Mutating a nanobody against a UPF0033 domain protein

The target, a UPF0033 domain-containing protein from Pseudomonadota: MFPSMTMIRLDLTGLKCPLPTLKTRKALQSLKAGERLEVCCTDPLAVIDIPNLIRETGDRVEIVDRSDRGILFLIEKTGQAG

The starting nanobody: QVQLQESGGGLVQPGSSLRLSCAASGFTFENYYMHWVRQAPGKGPEWVSSINSDGSLTNYATSVKGRFSISRDNPSKTLYLQMNSLRPEDSAVYYCAAEKPPKGEYYRIEFEYRGQGTQVTVSS

This is the structural model for those sequences.
Amino acid sequence: MFPSMTMIRLDLTGLKCPLPTLKTRKALQSLKAGERLEVCCTDPLAVIDIPNLIRETGDRVEIVDRSDRGILFLIEKTGQAG
Amino acid sequence: QVQLQESGGGLVQPGSSLRLSCAASGFTFENYYMHWVRQAPGKGPEWVSSINSDGSLTNYATSVKGRFSISRDNPSKTLYLQMNSLRPEDSAVYYCAAEKPPKGEYYRIEFEYRGQGTQVTVSS
């Protein structure tokens, strides 16, 4: 038996504004409270746009890695449904 | 035949370091996200760390951030976990795991291959 992770990935590499924000918002609608979403981006605007989106939704966001090739966000759905 | 072979585990004192290795064969290692997962007695499996295909992006469980470092060497098809400042709660069997290739951009992370594991015991 091999366990599943409770983590979901949204790979938005290569996409540019406004697509990373739009797709992240849509993915958040599918998450349950406590679930975590790893979002991979290459658009430099994502460093502003993704945190701004998550501030609006009331969820949590962290930049967990950042390089000249990309940005990795970890988003956690809060305990509030929907 | 796909194989993932972990090594480097052992019995150490708190505060010690260990370096785990995972030798891969039978698949195109360099195309896979790789992970370390651990399982302690009486607990379910716990994800520890991940690294993308070329090693440019890494992630860690909160319980190990700042103490553990994941890396990979694609030419030698080897995954590593440097574990520093070990604590008794780090005692577990450590598995390397290859992530199932994605279908599209939005997906649940699932593992396709897992090794047999290497035991790490940190005695208090």
């Amino acid at each position: 038996m091999f366990p599943s992770m409770t983590m979901i990935r949204l790979d938005l590499t290569g996409l540019k504004c406004p697509l990373p924000t739009l797709k992240t918002r849509k993915a958040l609608q599918s998450l349950k409270a406590g679930e975590r979403l790893e979002v991979c981006c290459t658009d430099p605007l994502a460093v502003i746009d993704i945190p701004n989106l998550i501030r609006e939704t009331g969820d949590r966001v962290e930049i967990v890695d950042r390089s000249d090739r990309g940005i990795l966000f970890l988003i956690e759905k809060t305990g509030q449904a929907g | 035949q796909v194989q993932l072979q972990e090594s480097g585990g052992g019995l150490v004192q708190p505060g010690s370091s260990l370096r785990l290795s995972c030798a891969a064969s039978g698949f195109t290692f360099e195309n896979y996200y790789m992970h370390w997962v651990r399982q302690a007695p009486g607990k379910g499996p716990e994800w520890v760390s991940s690294i993308n295909s070329d090693g440019s992006l890494t992630n860690y469980a909160t319980s190990v951030k700042g103490r553990f470092s994941i890396s990979r060497d694609n030419p030698s098809k080897t995954l590593y976990l440097q574990m520093n400042s070990l604590r008794p709660e780090d005692s577990a069997v450590y598995y390397c795991a290859a992530e199932k290739p994605p279908k599209g951009e939005y997906y649940r992370i699932e593992f396709e291959y897992r090794g047999q594991g290497t035991q790490v015991t940190v005695s208090s």

The nanobody's CDR3 runs along target Met7 to Asp11, its CDR2 lies against target Glu38 and Val64 to Gly70, and its framework meets the target's N-terminus. Numbering is sequential along each chain, not by an antibody scheme. Every structure and effect on binding here is a computed estimate, not a measurement. Each mutant is made from and compared with the working design, the best so far.

Mutant 1. Problem: Would p.Glu99Tyr + p.Glu105Ile be predicted to mature affinity? Solution: No, predicted affinity erodes sharply. Binder Glu99 and Glu105 form salt bridges with target Arg9 and Lys23, respectively. Neutral replacements cannot, which may explain the loss, but the mutant has no reliable modelled placement.

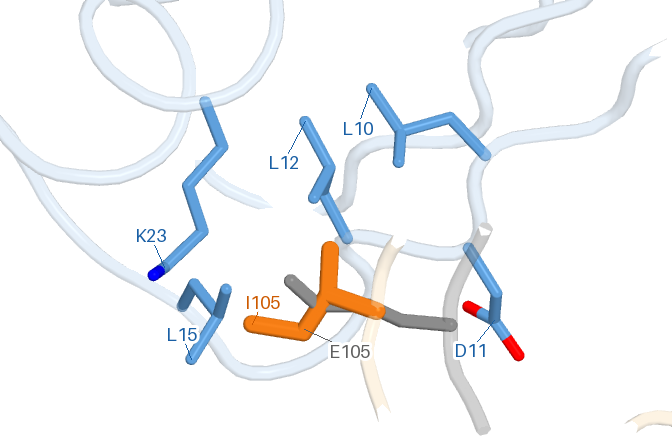
The p.Glu105Ile site, with the old side chain gray, the new one orange, and target residues including Asp11 and Lys23 blue. Dashes in these pictures mark polar contacts in a single prediction; only those that persist from model to model count as bonds in the text.

Mutant 2. Problem: Before we order p.Ser50Lys + p.Ile109Trp, is it expected to hurt binding? Solution: Yes, predicted binding suffers badly. Binder Ser50 only grazes target Glu38, while binder Ile109 nestles against target Met5, Met7 and Arg9. Tryptophan may be too bulky there, though the new contacts are too uncertain to read.

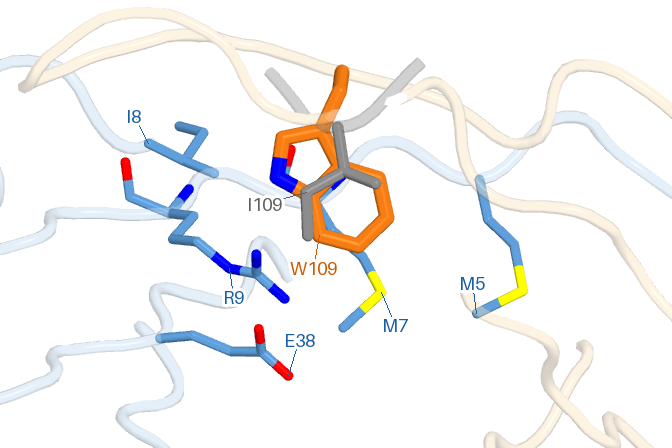
The p.Ile109Trp site beside target Met5, Met7 and Arg9.

Mutant 3. Problem: Does p.Leu57Ile + p.Arg108Ile strengthen, weaken or preserve predicted binding? Solution: It weakens it greatly, by this estimate. Binder Leu57 rests on target Asp65 and Gly70, and binder Arg108 merely skims the target. The mutant finds no convincing position, perhaps because of altered branching at 57 or lost charge at 108.

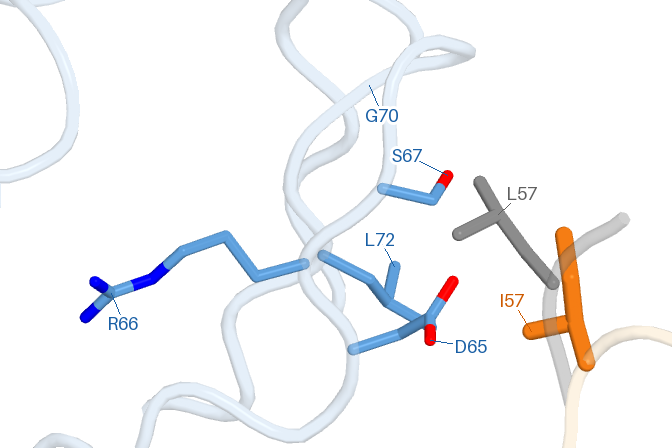
The p.Leu57Ile site beside target Asp65, Gly70 and Leu72.

Mutant 4. Problem: Could p.Ile109Met + p.Tyr113Trp weaken the modelled interaction? Solution: Yes, a large loss is predicted. Flexible methionine may fit target Met5, Met7 and Arg9 less snugly than isoleucine, while binder Tyr113 has no lasting contact to lose. Without a dependable complex, neither mutation can be singled out.

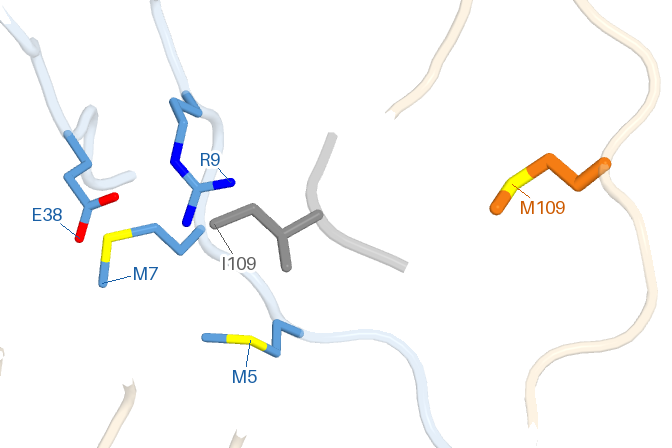
The p.Ile109Met site, overlaid on the earlier design's pose, beside target Met5, Met7 and Arg9.

Mutant 5. Problem: Would p.Tyr106His + p.Tyr113Leu count as affinity-maturing in the model? Solution: No, predicted affinity falls steeply. Binder Tyr106 covers a hydrophobic patch of target Ile8, Leu10, Ala27 and Leu37, which smaller, more polar histidine plausibly suits poorly. The mutant cannot be placed reliably, and the starting nanobody remains the working design.

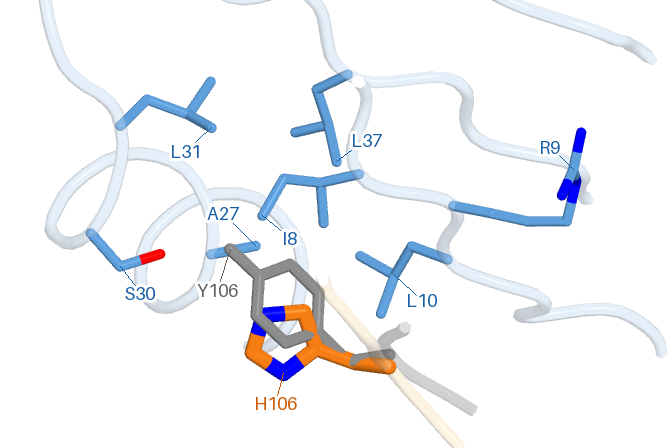
The p.Tyr106His site beside target Ile8, Leu10 and Ala27.

Mutant 6. Problem: Before p.Ser53Thr + p.Pro101Asn goes on the order sheet, does it hurt predicted binding? Solution: No, it is predicted to help. Binder Pro101 has no stable partner, whereas Asn101 packs against and hydrogen-bonds to target Asp11. Binder Tyr33 also gains a hydrogen bond to that aspartate, while binder Glu105 loses its backbone bond there. Position 53 makes no consistent contact either way, so the new amide is the likelier, though unproven, cause. Both mutations carry forward.

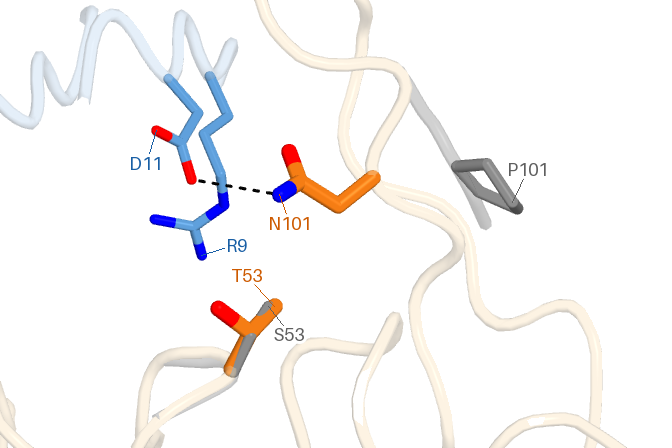
The p.Ser53Thr + p.Pro101Asn sites, with the old binder overlaid on the new pose, and target Arg9 and Asp11.

Mutant 7. Problem: What is our best estimate for p.Tyr33Asn + p.Ile109Val: stronger, weaker or unchanged binding? Solution: Much weaker, as computed. Binder Asn33 gives up tyrosine's contacts with target Asp11 and Cys40 and scarcely reaches Arg9. Binder Val109 keeps target Met5 and Met7 but loses Arg9. Both side chains appear too short.

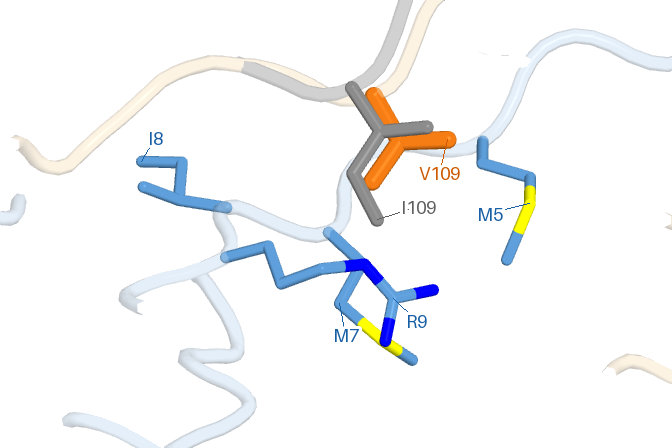
The p.Ile109Val site beside target Met5, Met7 and Arg9.

Mutant 8. Problem: Could p.Tyr33Asn + p.Leu57Thr loosen the modelled interaction? Solution: Yes, it is expected to weaken severely. In the working design, Leu57 spans target Cys40, Asp65, Arg66 and Gly70 to Leu72. Small polar residues here and at 33 probably sacrifice packing, although no trustworthy arrangement emerges.

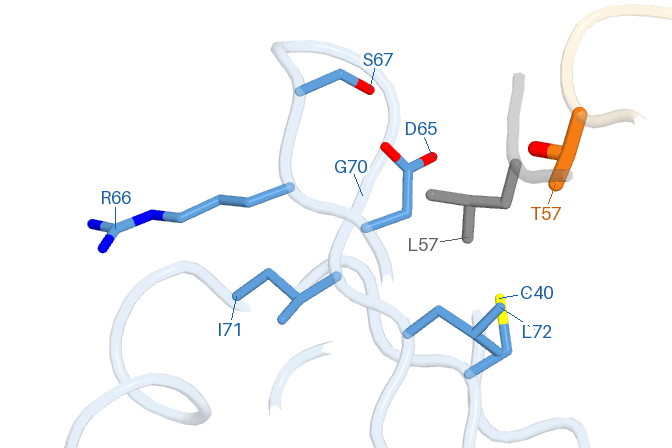
The p.Leu57Thr site beside target Cys40, Asp65 and Leu72.

Mutant 9. Problem: Would p.Ser56Gln + p.Tyr106Leu be expected to mature affinity? Solution: Yes, predicted affinity improves. Binder Gln56 still touches target Arg69 but loses a backbone hydrogen bond to Ser67. Binder Leu106 keeps target Ile8, Leu10 and Ala27 but loses Ser30. Nearby, binder Tyr107 gains a hydrogen bond to target Arg9, while binder Asp54 loses its salt bridge to target Arg69. These mixed changes do not clearly explain the gain. Both mutations are kept.

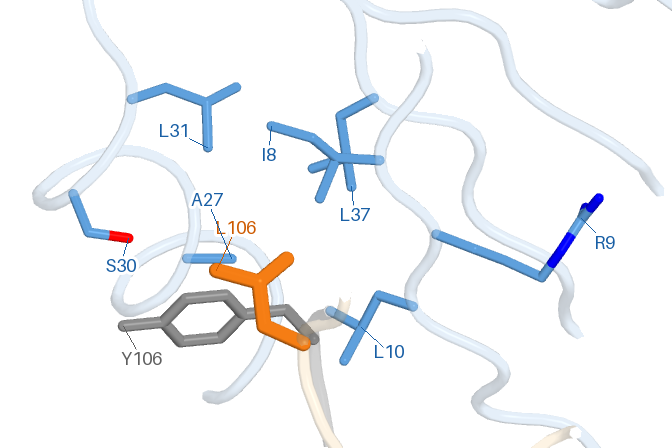
The p.Tyr106Leu site beside target Ile8, Leu10, Ala27 and Ser30.

Mutant 10. Problem: Before ordering p.Pro102Arg + p.Leu106Tyr, should we expect binding to suffer? Solution: No, predicted binding benefits. The restored binder Tyr106 reaches target Ser30 again, and binder Gly104 regains a backbone hydrogen bond to target Lys23. Neither proline nor arginine at 102 holds a steady contact, so any contribution there is unexplained. Both mutations join the working design.

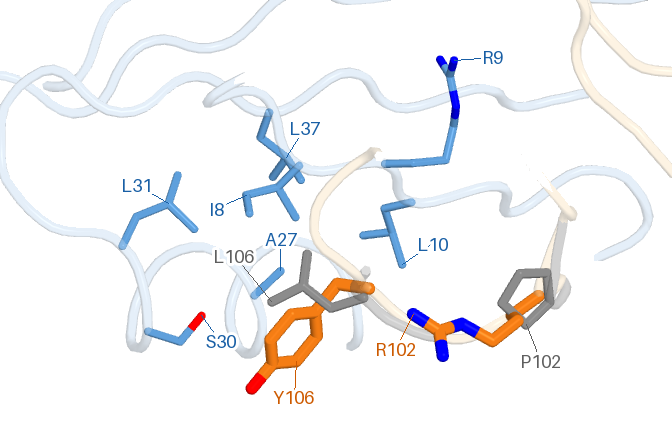
The p.Pro102Arg + p.Leu106Tyr sites with target Ile8, Leu10, Ala27 and Ser30.

Mutant 11. Problem: Is p.Asn59Arg + p.Ile109Phe estimated to strengthen, weaken or preserve binding? Solution: It weakens predicted binding markedly. Binder Arg59 turns a hydrogen bond with target Glu38 into a salt bridge. However, binder Phe109 loses the packing against target Ile8 and Arg9 and the backbone bond to Met7, suggesting that the ring disturbs pairing between the chains.

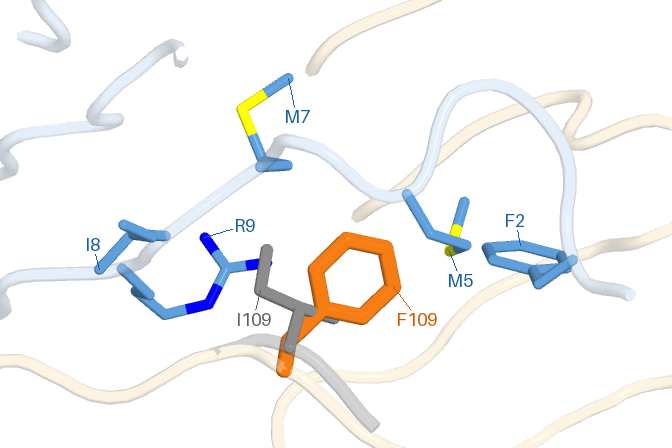
The p.Ile109Phe site beside target Met5, Met7, Ile8 and Arg9.

Mutant 12. Problem: Could p.Tyr33Arg + p.Tyr107Gln weaken the computed interaction? Solution: Yes, the predicted loss is large. Binder Arg33 gains a salt bridge with target Glu38, but loses Asp11 and Cys40 and brings positive charge close to Arg9. Binder Gln107 keeps the backbone bond to target Arg9 without tyrosine's packing. Repulsion and lost aromatic cover may both contribute.

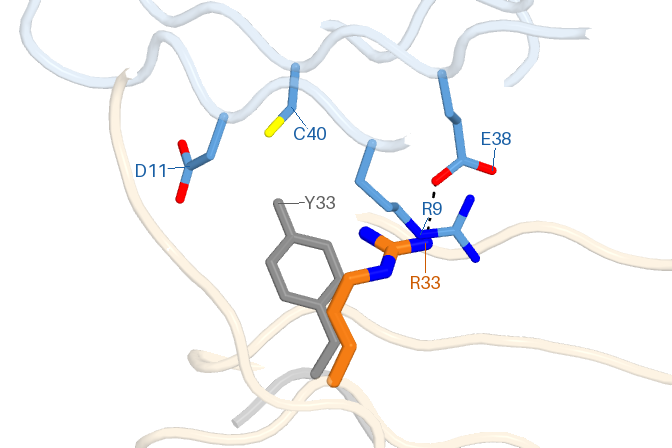
The p.Tyr33Arg site beside target Arg9, Asp11, Glu38 and Cys40.

Mutant 13. Problem: Would p.Tyr107Trp + p.Arg108Met mature predicted affinity? Solution: No, computed affinity drops heavily. Binder Trp107 retains the contacts with target Arg9, but neutral Met108 on the binder loses the salt bridge to target Glu35. Binder Asn101 also loses its hydrogen bond to target Asp11. New salt bridges from binder Glu105 to target Lys23 and Lys26 apparently cannot compensate.

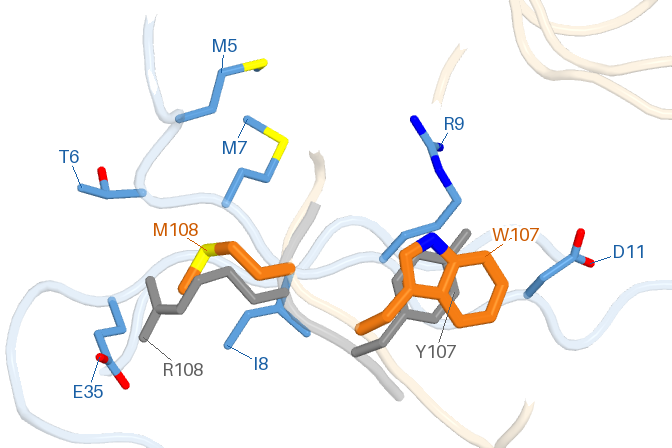
The p.Tyr107Trp + p.Arg108Met sites beside target Ile8, Arg9 and Glu35.

Mutant 14. Problem: If we order p.Gln56Ser + p.Asn101Pro, is binding expected to suffer? Solution: Yes, predicted binding suffers greatly. Both positions revert to their starting residues. Binder Ser56 recovers its backbone bond to target Ser67, but binder Pro101, unable to donate a hydrogen bond, only brushes target Asp11. This supports a role for Asn101 without isolating it.

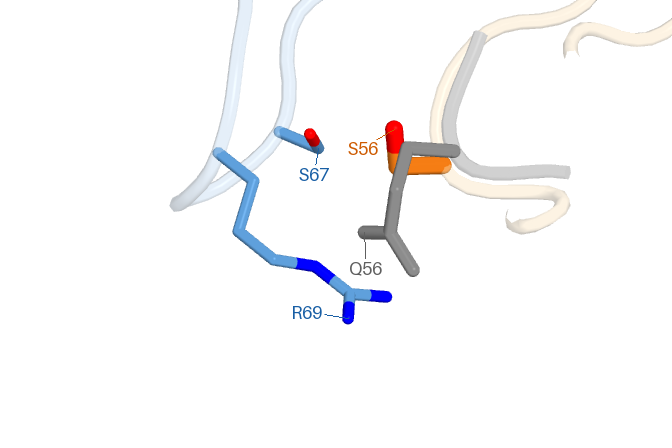
The p.Gln56Ser site beside target Ser67 and Arg69.

Mutant 15. Problem: By our best estimate, does p.Tyr33Asn + p.Leu57Val strengthen, weaken or preserve binding? Solution: It weakens it, by this prediction. Binder Asn33 touches target Arg9 but loses Asp11 and Cys40. Binder Val57 loses target Asp65 and Arg66 while keeping Cys40 and Gly70 to Leu72. Staying hydrophobic may explain a milder loss than with threonine in mutant 8, although the working designs differ.

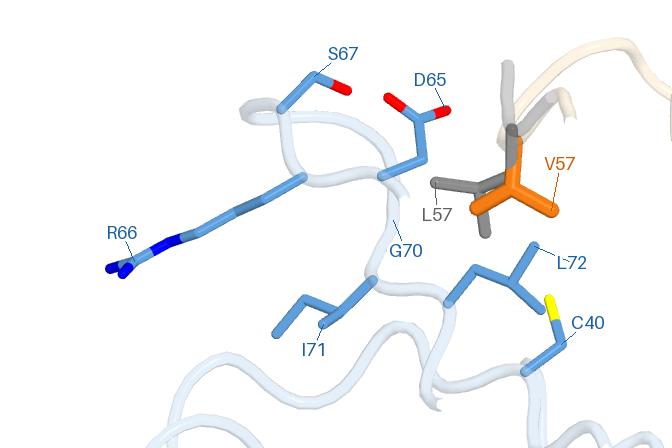
The p.Leu57Val site beside target Cys40, Asp65, Arg66 and Leu72.

Mutant 16. Problem: Could p.Asn59Pro + p.Phe111Tyr weaken the modelled interaction? Solution: Yes, a steep decline is predicted. Binder Pro59 trades target Glu38 and Val64 for Leu72, and binder Thr58 loses a hydrogen bond to target Asp65, perhaps because proline distorts the backbone. Binder Tyr111 keeps target Phe2 but shifts from Met5 to Pro3.

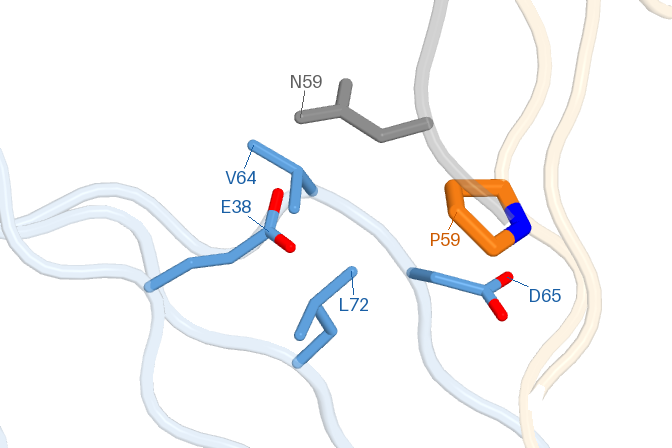
The p.Asn59Pro site beside target Glu38, Val64, Asp65 and Leu72.

The best design overall is mutant 10, which carries p.Ser53Thr + p.Ser56Gln + p.Pro101Asn + p.Pro102Arg and is predicted to bind far better than the start: QVQLQESGGGLVQPGSSLRLSCAASGFTFENYYMHWVRQAPGKGPEWVSSINTDGQLTNYATSVKGRFSISRDNPSKTLYLQMNSLRPEDSAVYYCAAEKNRKGEYYRIEFEYRGQGTQVTVSS

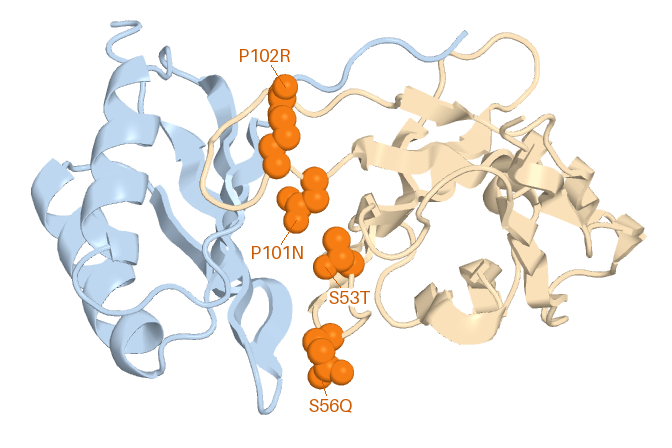
The final complex, with the target pale blue, the binder pale orange, and side chains that differ from the start as orange spheres.

What does this target want from a binder? Mutations come in pairs, so single-position preferences are inferences. The predictions favor a CDR3 whose backbone pairs with target Met7, Arg9 and Asp11. Along it, they favor tyrosine or leucine at 106 on the hydrophobic patch, Tyr107 against target Arg9, a positive Arg108 for target Glu35, and isoleucine at 109, where every mutant with a replacement fares much worse.

Around target Arg9 and Asp11, they favor the binder's aromatic Tyr33, acidic Glu99 and hydrogen-bonding Asn101. Elsewhere, binder Leu57 supplies broad hydrophobic packing, binder Asn59 an amide for target Glu38, and binder Phe111 a nonpolar ring for target Phe2 and Met5. The predictions argue against shrinking binder positions 33 or 57, placing positive charge beside target Arg9, putting proline at binder position 59, or gaining a salt bridge at the cost of existing packing and hydrogen bonds.